Side-chain requirements for a minibinder against a bacterial glyoxalase family protein

A surface that mixes hydrophobic and charged side chains poses a double problem: a binder must cover the nonpolar patches without leaving the polar groups between them buried and unpaired. The site on this bacterial glyoxalase/bleomycin resistance protein/dioxygenase is of that kind, with aromatic rings, cysteines and carboxylates spread over strands and loops.

Target sequence: MDSSIFQNVDCVSFYVDDLDNGISFYSNALGLRLLWRADYSCGLGMCDAITEVVLVNEHNPQVNFKVESVKSALEVFLDAGGKLEYGPFDIDIGKCAVVVDKWGNRFCMLDMSKGQYTVDVNGNVTGVK

Starting minibinder, 65 residues: SPRGAMSLRDLGESAARVQFREALEAGEPPTPEEFEEQAATYAPLGVTREQFEDIYERVYEEVSQ

In silico complex, binder last:
Amino acid sequence: MDSSIFQNVDCVSFYVDDLDNGISFYSNALGLRLLWRADYSCGLGMCDAITEVVLVNEHNPQVNFKVESVKSALEVFLDAGGKLEYGPFDIDIGKCAVVVDKWGNRFCMLDMSKGQYTVDVNGNVTGVK
Amino acid sequence: SPRGAMSLRDLGESAARVQFREALEAGEPPTPEEFEEQAATYAPLGVTREQFEDIYERVYEEVSQ
Repeated sequence: MDSSIFQNVDCVSFYVDDLDNGISFYSNALGLRLLWRADYSCGLGMCDAITEVVLVNEHNPQVNFKVESVKSALEVFLDAGGKLEYGPFDIDIGKCAVVVDKWGNRFCMLDMSKGQYTVDVNGNVTGVK
Repeated sequence: SPRGAMSLRDLGESAARVQFREALEAGEPPTPEEFEEQAATYAPLGVTREQFEDIYERVYEEVSQ
């Protein structure tokens, strides 16, 4: 637990051609709860799980891992033989980096060193706290 | 409670917003050439050139208040 650079699977993302149709399938039919919605993506929750299912109108599926610190986690990842593809970037809630392991598995690391997104009653992102 | 989950494009948009805010608050807006080079950097993350420009304009307005 304390030694893992990964704290949680933050999300998995899947392509949908239309967000409304995707929400209808995953939320209305399958029962996932709409947590937030942006112009081109949305996040869906499951019961008490921390991990979100993110629907996105792009053929660029990914897994995001939450880390304590992107700087520290990235150093460990690279030292172990992984590669940095994009970043690291400063983002509104912290930092992120897109990496690839030696088998070609691509994923994101992110931390929330600056806070968490806030949302309104409709799930629209309104800021960071 | 609010989460930090984001698509790759969401991450790119957030990164662009932060980059623009820092540059504008420092009084160092991108030149036209720098703007185009930066836009190309964000394209693989799914941020279109048009969206990149919209983000810039929005941040510019926010910093100018």

All structures and binding effects described here are computed, not measured, and may be mistaken. The binder meets the target through an N-terminal strand, the following loop and its first two helices. Each candidate is made from, and compared with, the working design, meaning the best sequence so far.

1. With D10E, the complex is predicted to hold about as well as before. In the binder's first helix, aspartate and the longer glutamate both hydrogen-bond to target S41, which suggests that either reach suffices. Binder L8 loses its contact with target Q62 at no evident cost. The working design is unchanged.

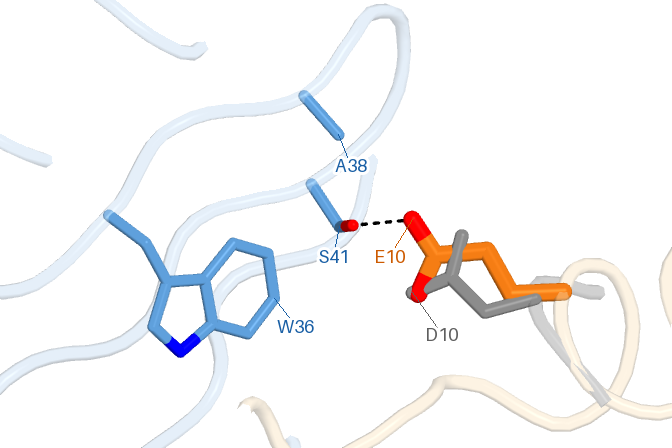
D10E, with the old side chain in gray, the new one in orange, and target W36, A38 and S41 in blue. In every panel, a dashed line is a polar contact in that particular model; only those that persist from model to model count as bonds in the text.

2. In essence, D10P+E13L pushes predicted binding sharply downward. Binder D10 previously bonds to target S41 and binder E13 grazes target Y40, but the candidate cannot be placed reliably. Proline removes a hydrogen-bonding group and may distort the first helix, although its effect cannot be separated from that of leucine. Both are discarded.

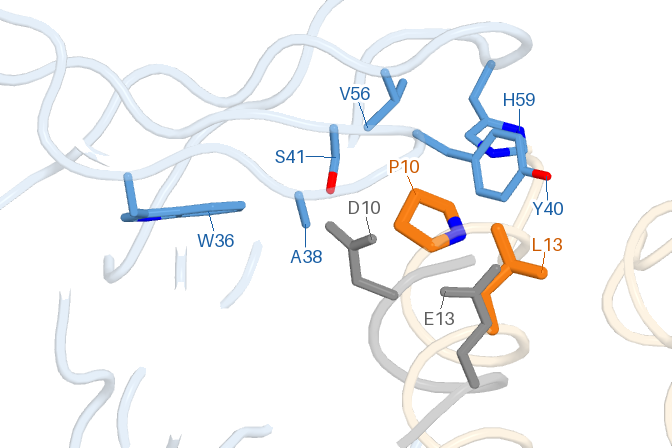
D10P+E13L, shown with target W36, Y40, S41 and V56.

3. The E62A substitution is computed to be neutral for binding. This position in the binder's third helix has no lasting contact with the target as either glutamate or alanine, so the interface presumably has little use for its charge. It is not retained.

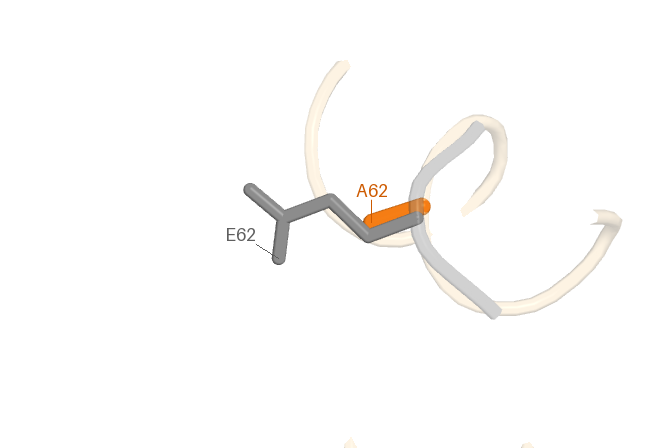
E62A, with no target residue near enough to be drawn.

4. Owing to L8Q+R17W, the modelled complex weakens. In the first helix, binder L8 rests against target N60 and Q62, while binder R17 forms a salt bridge with target D92. The candidate makes the former polar and the latter bulky and uncharged. Its placement is too uncertain to show new contacts, and either substitution could be responsible, so neither is singled out or kept.

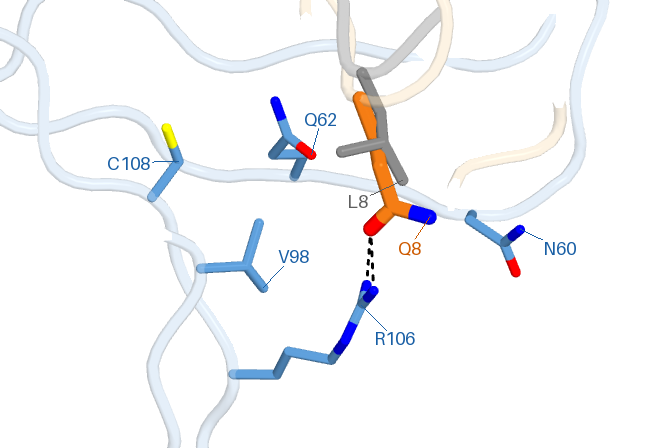
L8Q, shown with target N60, Q62, V98 and R106.

5. Overall, G4S+D10E pushes predicted binding upward. Binder G4, in the loop, only skims the target, whereas serine hydrogen-bonds to target D10 and lies against target M112. Binder E10 keeps the bond to target S41. Nearby, binder R3 gains contact with target W36 and V125, while binder P2 leaves target Y117 and T118. Since D10E alone is neutral, the serine probably supplies the gain by offering a hydroxyl to the target's carboxylate. Both substitutions enter the working design.

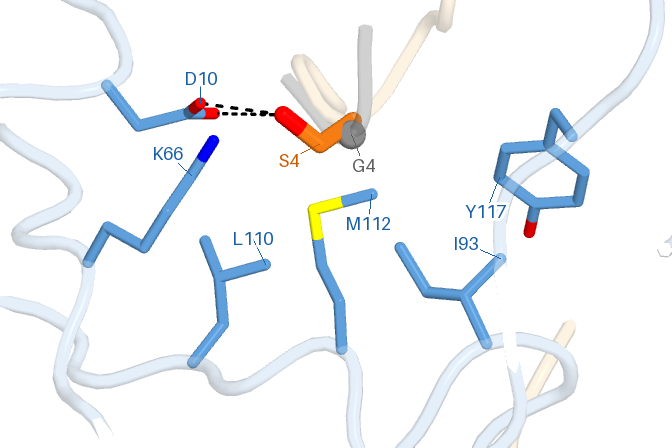
G4S, shown with target D10, I93, L110, M112 and Y117.

6. The E22D substitution is predicted to make little difference to binding. Binder E22, in the first helix, lies near the similarly negative target D90, and shortening it to aspartate leaves the same charges side by side. The working design keeps glutamate.

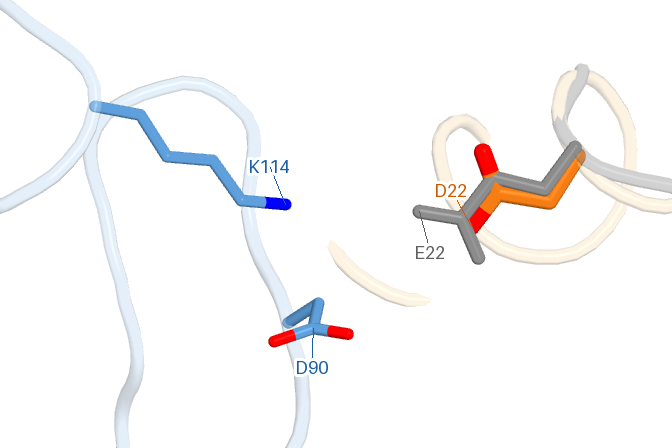
E22D, shown with target D90 and K114.

7. With Y42S, the modelled complex stays about as stable as before. The tyrosine in the binder's second helix leans on target F89, a contact that the small serine does not maintain. Binder R9 gains a backbone hydrogen bond to target E58, which may compensate, or the ring may simply contribute little. Tyrosine stays.

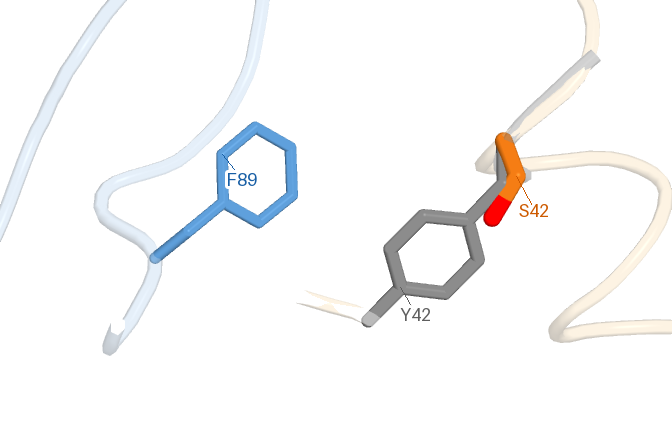
Y42S, shown with target F89.

8. In effect, Q38L moves predicted binding upward. Neither glutamine nor leucine at this second-helix position engages the target consistently, so direct contacts do not explain the gain. Binder T41, about a turn away, now meets target F89, and leucine may act indirectly by settling the helix. Q38L is carried forward.

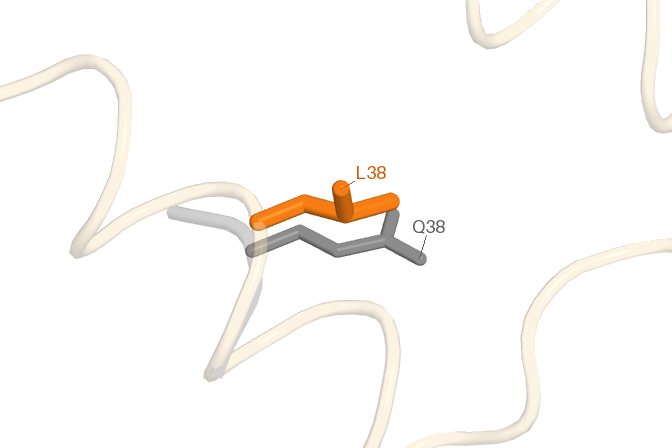
Q38L, with no target residue close enough to appear.

9. The L11V+A15Y change severely hurts predicted binding. In the first helix, binder L11 covers target C96 and C108, while the shorter valine meets target F89 and C96. Tyrosine at binder position 15 keeps alanine's contact with target F89 and extends to D90. Elsewhere, binder R3 loses its backbone pairing with target Y117, and binder A5 and M6 part from target E52 and I93, respectively. The altered shapes may shift the helix and the segment before it, but their separate effects are unknown. The pair is dropped.

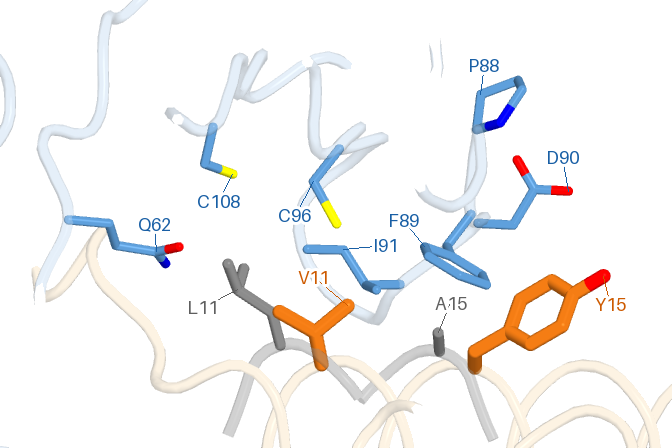
L11V+A15Y, shown with target F89, D90, C96 and C108.

10. Owing to L8S, the complex is expected to weaken. In the working design, binder L8 fits against target N60 and Q62, and its backbone hydrogen-bonds to the latter. Serine only brushes target E58, N60 and Q62 and lacks that bond, so it appears too small to seat this end of the helix. Leucine is kept.

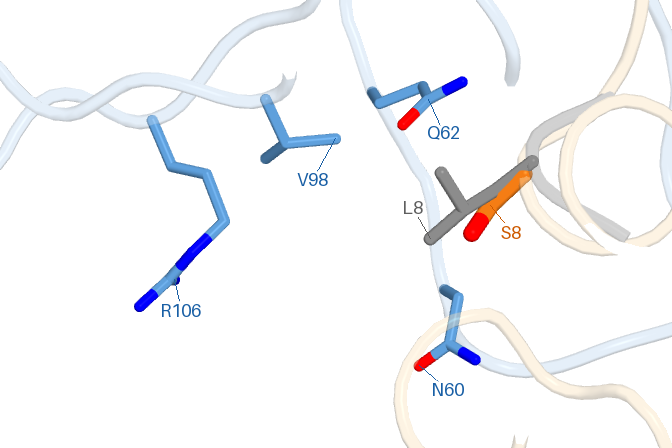
L8S, shown with target N60, Q62, V98 and R106.

11. Put simply, L8P drives computed binding far downward. Proline still touches target Q62, but loses both the backbone bond to it and the contact with target N60. Its ring offers neither an amide hydrogen nor leucine's reach, which plausibly accounts for these losses. The candidate is set aside.

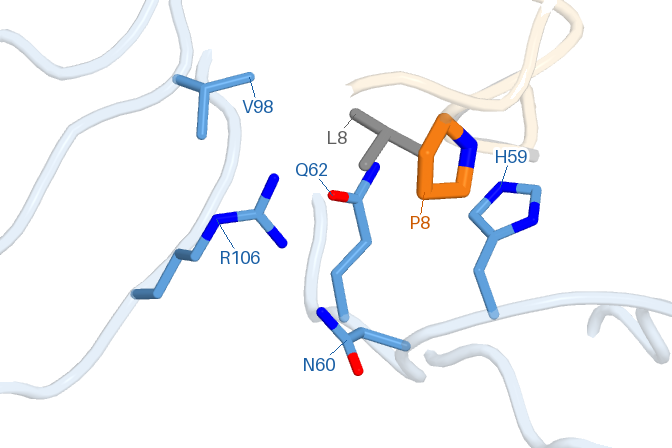
L8P, shown with target H59, N60, Q62 and V98.

12. The E22R substitution is roughly neutral for predicted binding. Arginine replaces the like-charge pairing with target D90 by a salt bridge, yet no clear benefit follows. Because glutamate, aspartate and arginine fare alike, water may be screening the charges here. The working design is unchanged.

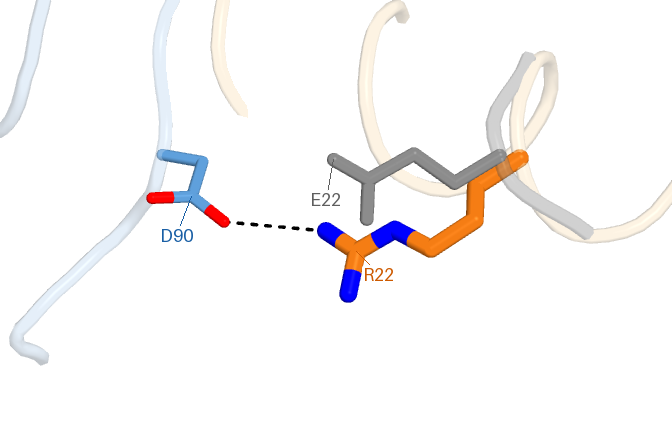
E22R, shown with target D90.

13. Owing to V18F+L45Y, the modelled complex weakens greatly. Binder V18, in the first helix, sits on target D90, I91 and D92, and binder L45, in the second, lies against target Y86 and F89. With both made aromatic, no dependable binding arrangement emerges. Crowding is a reasonable inference, though it cannot be assigned to either position. Neither substitution is adopted.

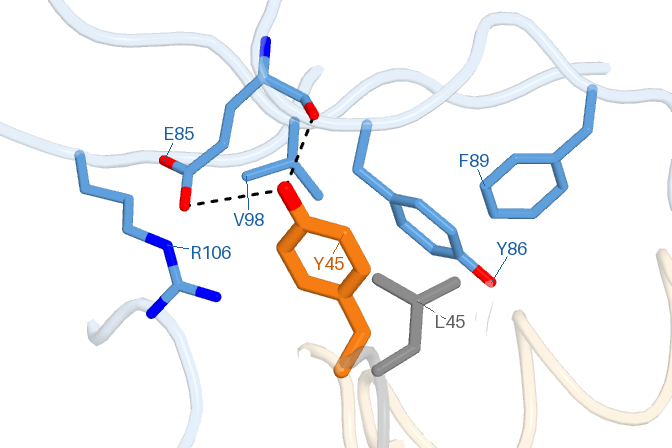
L45Y, shown with target Y86, F89, V98 and R106.

14. Essentially, L8N sends predicted binding steeply downward. Asparagine still contacts target N60 and Q62, and a side-chain hydrogen bond to Q62 replaces the backbone one. These contacts hardly explain so large a loss. Taken with the other replacements of binder L8, the result suggests that leucine's nonpolar bulk and suitability for a helix matter together. Leucine remains.

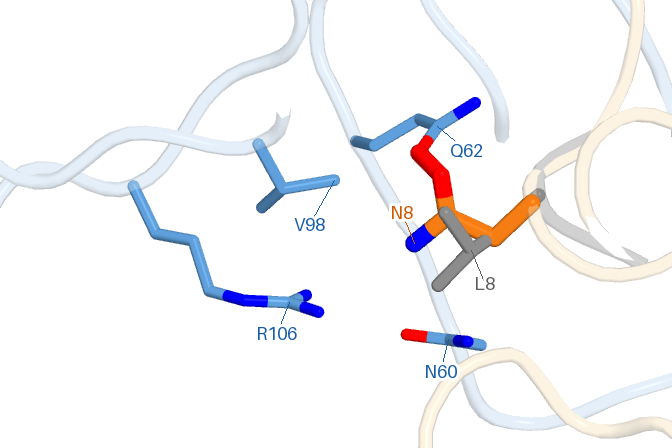
L8N, shown with target N60, Q62, V98 and R106.

15. The G46K substitution is predicted to hurt binding. Glycine in this binder loop only just reaches target E58 and N60, whereas lysine lies against both. However, binder R9 no longer fits against target E58, binder T41 leaves target F89, and binder R3 loses its backbone pairing with target Y117. The added side chain seems to displace more useful contacts than it makes, and glycine is retained.

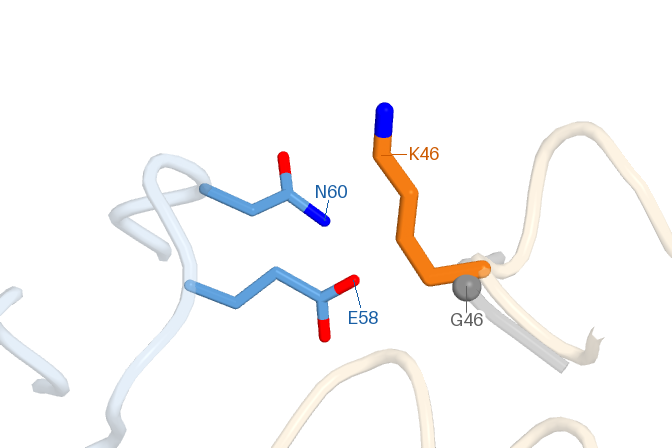
G46K, shown with target E58 and N60.

16. Owing to P2L, the predicted complex strengthens. In the binder's N-terminal strand, proline contacts target Q116, while leucine spans target Q116 and T118. Binder S1 also gains a backbone-to-backbone hydrogen bond with target V119, suggesting that release from proline's constraint lets the strands pair further. The substitution is kept.

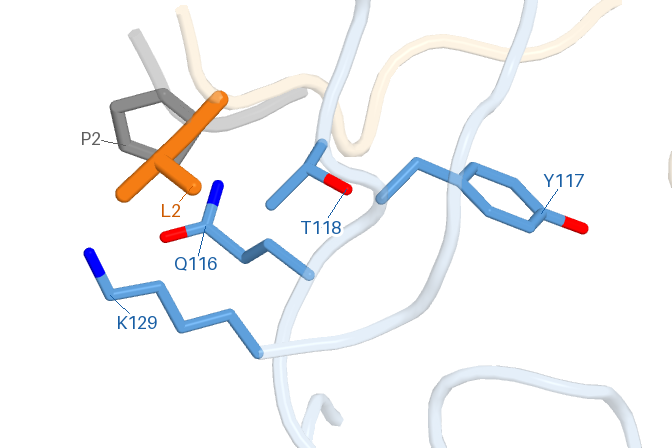
P2L, shown with target Q116, Y117, T118 and K129.

The best design overall carries P2L+G4S+D10E+Q38L. It is predicted to bind far better than the starting design, and its interface is modelled with confidence.

Final sequence: SLRSAMSLRELGESAARVQFREALEAGEPPTPEEFEELAATYAPLGVTREQFEDIYERVYEEVSQ

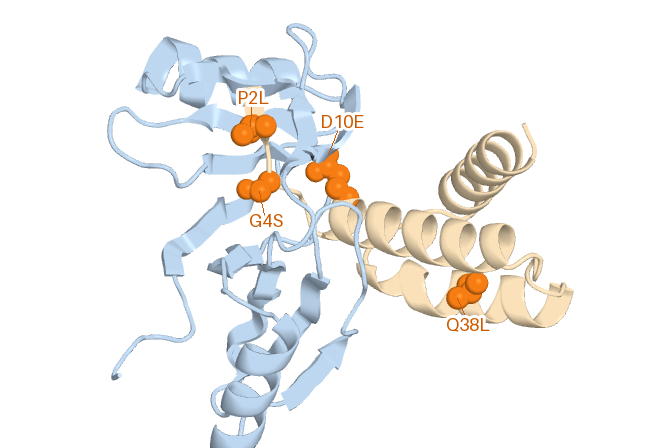
The final complex, with the target in pale blue, the binder in pale orange and the side chains that differ from the start as orange spheres.

The predictions favor a binder whose N-terminal strand pairs with target Y117 and V119, with leucine at binder position 2 and a small hydrogen-bond donor, serine, at position 4 facing target D10. In the first helix, the clearest preference is for leucine at position 8 against target N60 and Q62, while either acidic residue at position 10 serves target S41. In the second helix, leucine is preferred to glutamine at position 38, apparently for indirect reasons.

The favored models also keep aliphatic side chains at binder L11, A15, V18 and L45, over the target surface that includes Y86, F89, I91, C96 and C108, and they pair binder R17 with target D92, although these positions are varied only in double substitutions. Binder positions 22, 42 and 62 tolerate the replacements tried. The predictions argue against polar residues or proline at position 8, lysine at position 46, and the combinations that put proline or large aromatic rings into the contacting helices.